# Fitting a helical minibinder to molybdopterin converting factor subunit 1

The chemical problem at this site was to cover exposed aromatic and aliphatic side chains while accommodating nearby charges of both signs. The target was molybdopterin converting factor subunit 1 from Rhodobacterales, possibly just one domain of it, and the binder was a 76-residue helical protein. All structures and binding effects here were computed from modelled interfaces, not measured.

Target: MIEVVYFAWVRERIGEARESHETSAKTVRDLIEELKHKQERYAVAFSDLSAIRVAIDQDLVDMDSSIENAKEVAFFPPMTGGCQTHLPKVIRMWARLSHFVGSCAMMNWAA

Starting binder: DYWDVRFLLLLSIIHVKQMGYAPKYERRFRSLIARYDRARGSERRERRVKREFRRVLRELEREYGPDFEEIINFLQ

The predicted pose of the binder on its target:
């Protein structure tokens, strides 16, 4: 069993904050394929992997990383990037964190 | 709610590693995330974790400059 946790819009699309998942997958990519077959909303949430970041045991990793000894896999949206990645919820986060200076940071103040 | 304490702790770990900040901050955030997970269901223990999280962020700001005020305010 592995703990899968979801954050931000990924959580909203999946409909759960976390779940215990029995897996035979060896990589993050294989785990995603298992998850996509659970229900349609999973397949929708994982339809564009360029919009998803993954951490294994709180370490940011790529999609080909091994999960064989992982206790937790977290899926969440990119937290870096320009204003072109600007779902309202992501923009609110960037404005609240003030980590990413630029036009996105300037928007914080109006909202 | 789109943001929660658990997510902000995870993002803080990732951020301090990316910035190359002193290793003690990663260790402290990892400890806090473990404590937060154990505190689930206890409002009192969750508040203690939030207070310590704010404290660590303020230490980070003093050392590396302001970037965490909104997280600190969110945790109040």
């Amino acid at each position: 069993m592995i703990e899968v946790v979801y954050f931000a819009w990924v959580r909203e699309r999946i409909g759960e904050a976390r779940e215990s998942h029995e897996t035979s997958a060896k990589t993050v990519r294989d785990l995603i394929e298992e998850l996509k077959h659970k229900q349609e909303r999973y397949a929708v949430a994982f339809s564009d992997l360029s919009a998803i970041r993954v951490a294994i045991d709180q370490d940011l990793v790529d999609m080909d990383s091994s999960i064989e000894n992982a206790k937790e896999v977290a899926f969440f949206p990119p937290m870096t990037g320009g204003c072109q990645t600007h779902l309202p919820k992501v923009i609110r986060m960037w404005a609240r964190l003030s980590h990413f200076v630029g036009s996105c940071a300037m928007m914080n103040w109006a909202a | 709610d789109y943001w929660d304490v658990r997510f902000l702790l995870l993002l803080s770990i990732i951020h301090v590693k990316q910035m190359g900040y002193a290793p003690k901050y990663e260790r402290r955030f990892r400890s806090l995330i473990a404590r937060y997970d154990r505190a689930r269901g206890s409002e009192r223990r969750e508040r203690r974790v939030k207070r310590e999280f704010r404290r660590v962020l303020r230490e980070l700001e003093r050392e590396y400059g302001p970037d965490f005020e909104e997280i600190i305010n969110f945790l109040q």

The starting binder was the first working design, and each new design was compared with the working design of the moment.

## The first helix and the target's sheet

The first design was Y2W/L8P. Binder Y2 had rested against target A8, W9 and E12, while L8 had no stable partner. Predicted affinity after Y2W/L8P was reduced. The binder shifted, leaving W2 grazing target R18 and P8 against target W94, and binder L11 lost target M79. Proline lacks the backbone NH that a helix needs, so it may have distorted helix 1, though the tryptophan could share the blame.

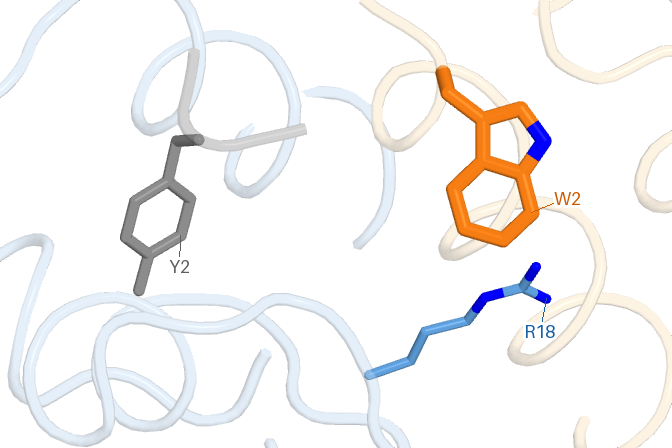
Y2W near target R18, with the old binder laid onto the new pose (old side chain gray, new one orange, target residues blue). The close-ups each come from a single predicted structure, whose polar contacts are dashed; only those that persist from model to model count as bonds in the text.

Next came I14R/R40E. Binder I14 had packed against target L60 and F76, and R40 lay against the similarly charged target R18. Were I14R/R40E adopted, the target would be held far more weakly, by prediction. The model could not place this binder reliably. A glutamate near R18 looked sensible on charge alone, so I suspect the cost lay in pushing arginine into a hydrophobic patch.

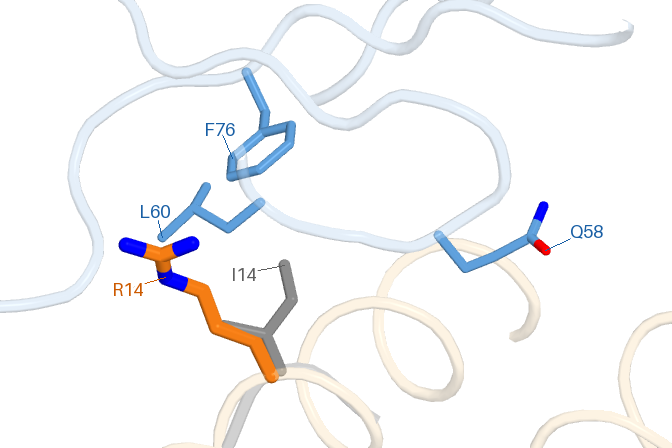
I14R overlaid on the earlier pose, with target Q58, L60 and F76.

In L11P/Q18K, binder L11 had covered target M79, and Q18 only brushed target L60. With these mutations, the binder was predicted to bind much less readily. No dependable pose emerged. A proline in the middle of the main contact helix was the likelier culprit.

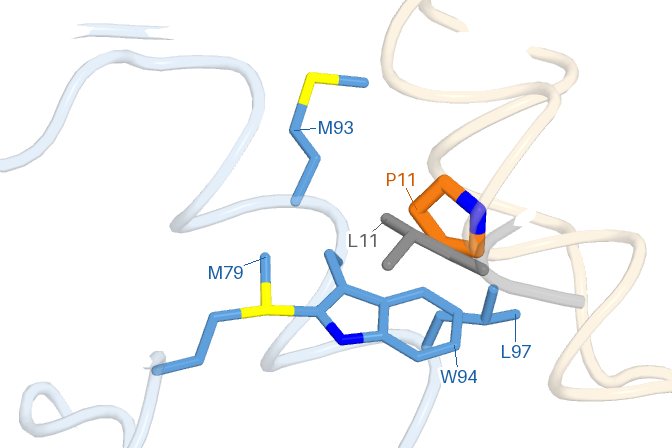
L11P with target M79, M93, W94 and L97.

R6Q/F7H changed adjacent residues. Binder R6 had packed on target F7 and formed a salt bridge with target E72, despite sitting near target R18. Binder F7 had nestled among target F7, A8, F76 and M79. In this variant, predicted recognition was far poorer, and the binding geometry became uncertain. Glutamine has no charge to pair with E72, and histidine is smaller and more polar than phenylalanine, so either could have hurt.

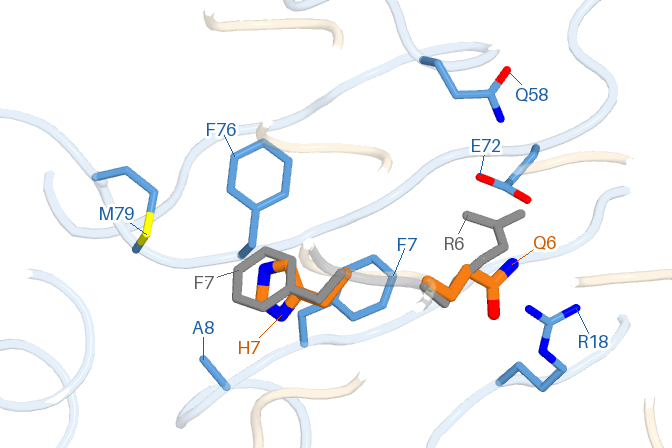
F7H and R6Q overlaid on the earlier pose, with target F7, A8, R18, Q58, E72, F76 and M79.

## The flanks and the binder's N-terminal turns

D37W/E70Y replaced acids with aromatics. Binder D37 had sat near the like-charged target E72, and E70 had touched target R96. Computed affinity after D37W/E70Y was reduced. In a shifted pose, W37 met target V5 and R18, and Y70 met target I91 and W94. However, binder R6 lost its salt bridge to target E72, and the new packing apparently failed to pay for the rearrangement.

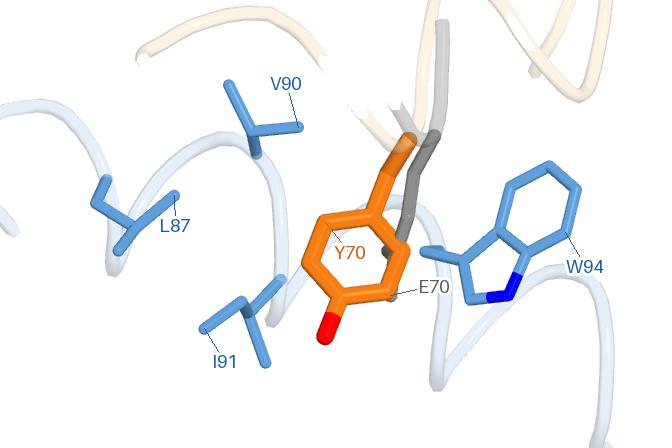
E70Y with target L87, V90, I91 and W94, the old binder laid onto the new pose.

Y2V/H15Y swapped out the binder tyrosine beside target A8, W9 and E12, along with a histidine that had no regular contact. With this pair, the target was expected to be held more weakly. The pose moved, with V2 on target A8 and P88, and Y15 on target W94. Valine's low helix propensity may have mattered, but the contacts did not settle the cause.

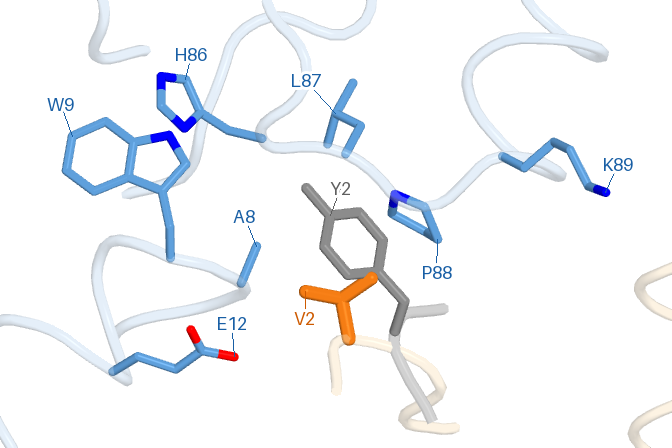
Y2V with target A8, W9, E12, H86, L87, P88 and K89.

R6A/F7I revisited the binder's bridge to target E72 and its ring beside target F7 and F76. This binder was predicted to bind much less readily, and it could not be positioned with confidence. Isoleucine kept position 7 hydrophobic, so greasiness there was apparently insufficient, at least with the arginine gone too.

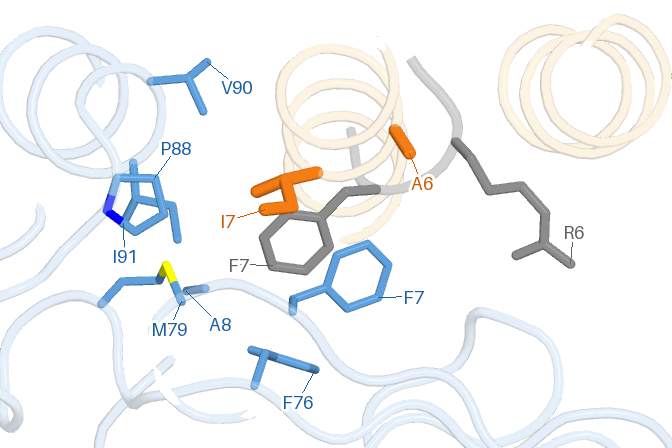
F7I and R6A with target F7, A8, F76, M79, P88, V90 and I91.

D4Q/P66V altered binder D4, which formed a salt bridge with target R11, and P66, a loop residue without lasting contact. In this variant, predicted recognition was better, and it became the working design. Neither new residue engaged the target consistently. Instead the binder shifted, W3 settled against target R11, A17 and R18, and binder R6 escaped the repulsion from target R18. That repacking plausibly outweighed the lost bridge, though neither mutation could be credited alone.

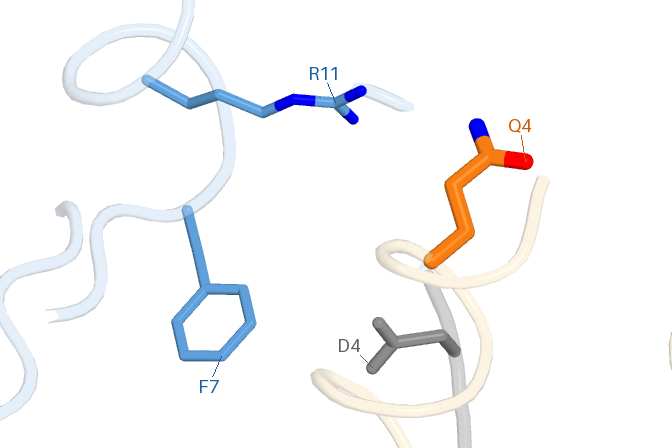
D4Q with target F7 and R11.

## The middle of helix 1 and the region around helix 4

With D4Q/P66V carried forward, the next design was F7L/D67E. Binder F7 now touched target F7, F76 and I91, while D67 skimmed target L97. Modelled affinity after F7L/D67E was reduced. L7 kept the same partners, and E67 lightly touched target L97 and F100. The contacts hardly explained the drop, although leucine may have fitted the aromatic neighbours less well than a flat ring.

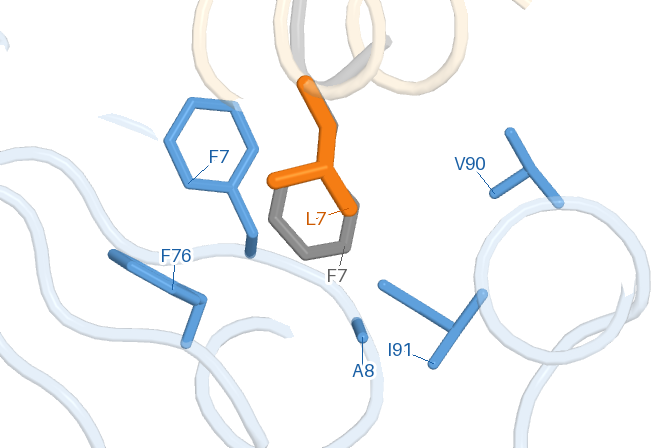
F7L with target F7, A8, F76, V90 and I91.

L8P/H15Y combined mutations seen earlier. In the current pose, binder L8 lay on target V90 and H15 on target W94. Should this pair be adopted, the predicted grip would be far weaker. P8 had no stable contact, and Y15 lay on V90. Helix disruption again seemed likely, but each mutation had now appeared in two weaker designs without being tested alone.

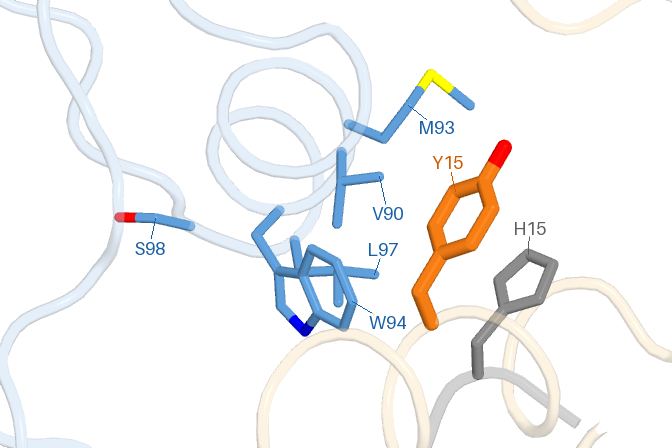
H15Y with target V90, M93, W94, L97 and S98.

In Y2F/L11K, binder Y2 had by now no consistent partner, and L11 packed on target M79 and W94. The mutated binder was predicted to bind more readily and became the working design. The pose shifted: F2 stayed unengaged, K11 lay against target M79 and W109, and binder H15 also reached W109. Lysine can pack with its methylene chain while its charge faces water or an aromatic ring, which may have suited this spot. A contribution from Y2F remained possible.

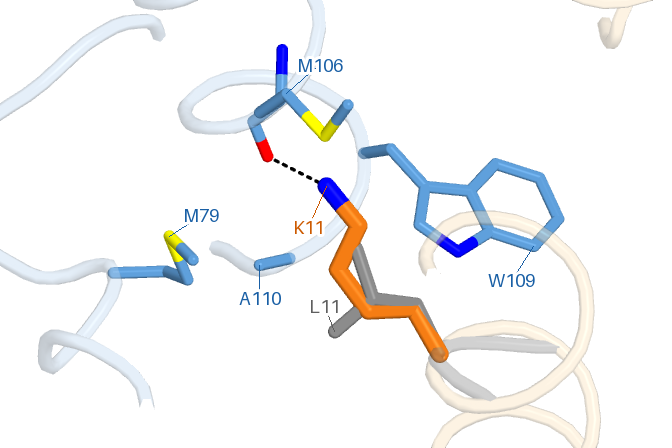
L11K with target M79, M106, W109 and A110, the old binder laid onto the new pose.

S12K/N73E was built on D4Q/P66V plus Y2F/L11K. Binder S12 had only grazed target W109, and N73 had no persistent contact. In this variant, predicted recognition was far poorer, with no trustworthy pose. Such slight starting contacts did not explain so large a loss.

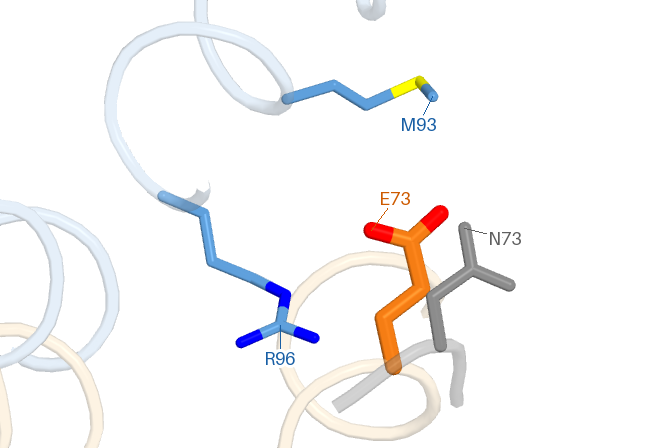
N73E overlaid on the earlier pose, with target M93 and R96.

D67S/E70F changed binder D67, now without a regular partner, and E70, which brushed target A105. Predicted affinity after D67S/E70F was essentially unchanged, and the pair was not kept. In a shifted pose, F70 packed on target M107 and A110, binder F68 packed on target M106, and S67 just reached M106. As with E70Y, extra aromatic contact on this flank brought no evident net benefit.

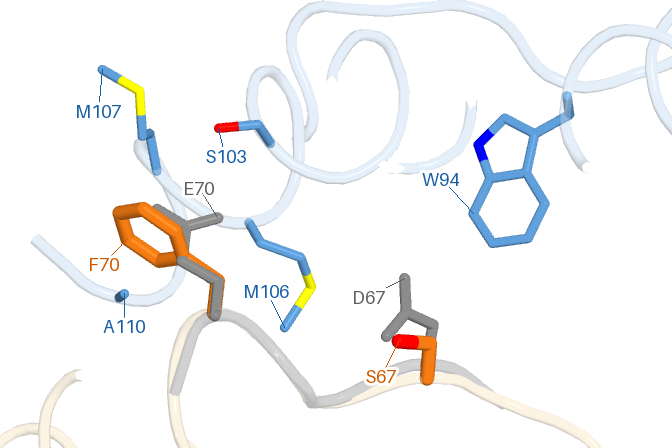
E70F and D67S with target W94, S103, M106, M107 and A110, the old binder laid onto the new pose.

R6W/E69K replaced the binder arginine that touched target F7 and paired with target E72, plus a glutamate with no stable contact. With these mutations, the target was expected to be held far more weakly. The model found no convincing placement. Every design replacing R6 had ended this way, suggesting that its reach and charge mattered, although each carried a second mutation.

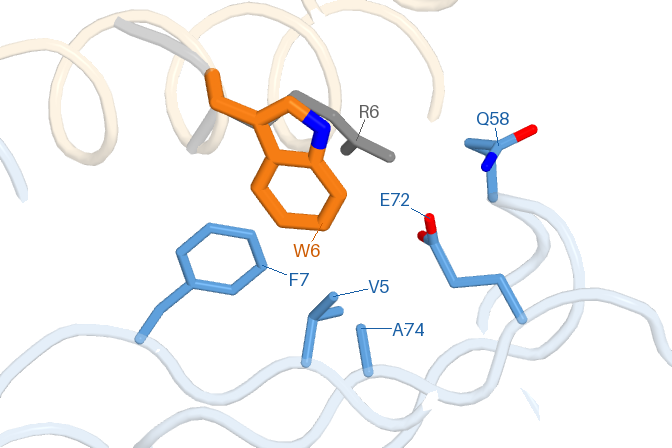
R6W overlaid on the earlier pose, with target V5, F7, Q58, E72 and A74.

## The target's arginines and its D57–D59 loop

In F7D/I13T, binder F7 had packed against target F7 and F76, and I13 against target Q58. This binder was predicted to bind much less readily. D7 formed a salt bridge with target R18 in a shifted pose, while T13 scarcely reached Q58. Binder W3 lost target R11 and A17, and binder D1 lost a salt bridge to R11. The new ion pair was probably a poor trade for the aromatic packing.

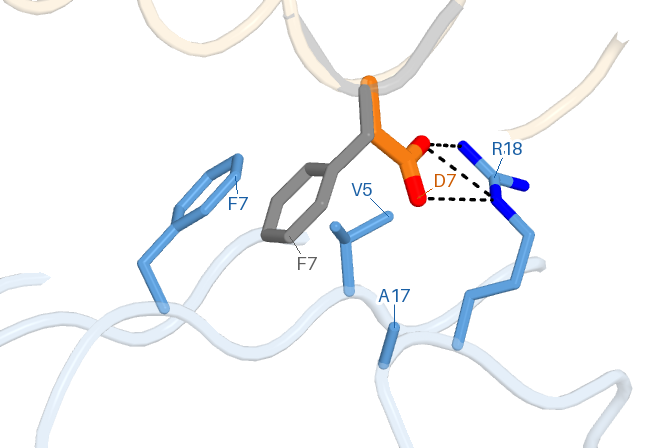
F7D with target V5, F7, A17 and R18, the old binder laid onto the new pose.

W3E/K11L removed the binder tryptophan spanning target V5, R11, A17 and R18, and reverted the lysine lying on target M79 and W109. In this variant, computed recognition was far poorer. E3 still touched R11 and A17 and paired with R18, but the pose changed. L11 met target I91 and W94, and binder H15 lost W109. Losing the broad indole and the W109 contacts probably both contributed.

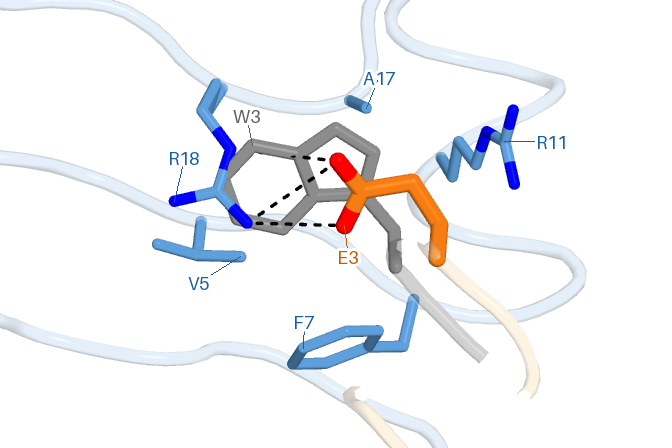
W3E with target V5, F7, R11, A17 and R18.

W3M/R40Y changed the same binder tryptophan, along with R40, which sat near the like-charged target R18. Predicted affinity after W3M/R40Y was reduced. The binder moved, M3 touched target F7, R11 and A17, and Y40 found no lasting partner. Binder R6 came close to target R18 again, exchanging one repulsion for another. Methionine presumably could not match an indole's cation–π stacking with arginine.

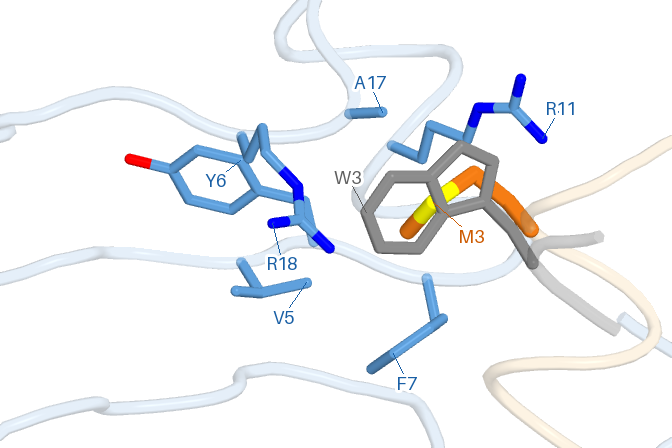
W3M with target V5, Y6, F7, R11, A17 and R18.

In Q4I/R30N, binder Q4 had no consistent contact. R30 hydrogen-bonded to target Q58 and the backbone of target D57, and formed a salt bridge with target D59. Were Q4I/R30N adopted, the modelled hold would be far weaker. No reliable pose was found. Asparagine, short and neutral, probably could not sustain that network, though Q4I was not tested separately.

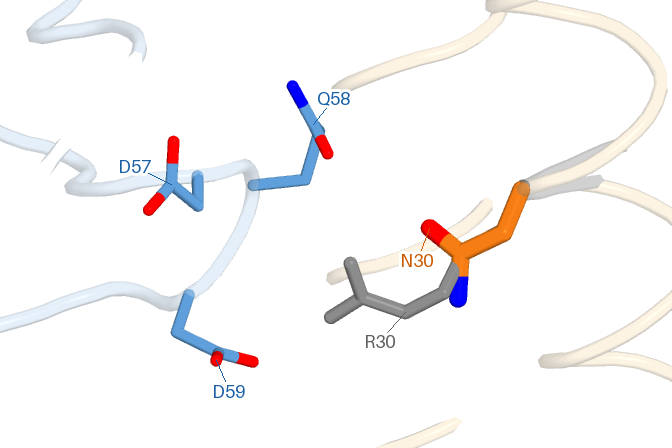
R30N overlaid on the earlier pose, with target D57, Q58 and D59.

## What this target wants

The best design overall was Y2F/D4Q/L11K/P66V, predicted to bind far better than the start, with a confidently modelled interface.

Final binder: DFWQVRFLLLKSIIHVKQMGYAPKYERRFRSLIARYDRARGSERRERRVKREFRRVLRELEREYGVDFEEIINFLQ

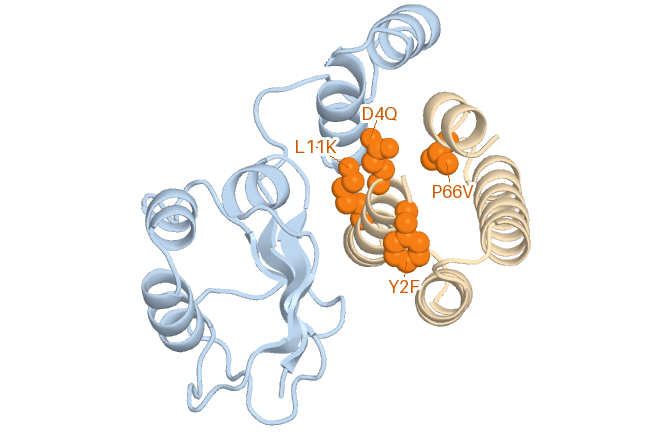
The final complex, with the target pale blue, the binder pale orange and side chains that differ from the start as orange spheres.

The predictions favored an intact first helix with a hydrophobic centre: an aromatic ring at binder position 7 against target F7 and F76, supported by aliphatic L10 and I14. They favored tryptophan at binder position 3, against target R11 and R18, and lysine at 11, alongside H15 and I71 on target W109.

Around that centre, the preferred design paired binder R6 with target E72, binder D1 with target R11, and binder K17 and R30 with target D59. The long arginines at 6 and 30 looked especially worth keeping.

The predictions argued against proline within helix 1, charges at binder positions 7 or 14, and trading aromatic packing for a salt bridge to target R18. Designs adding aromatics at binder positions 37, 40 or 70 showed no gain. Since mutations always came in pairs, these position-level preferences remained inferences.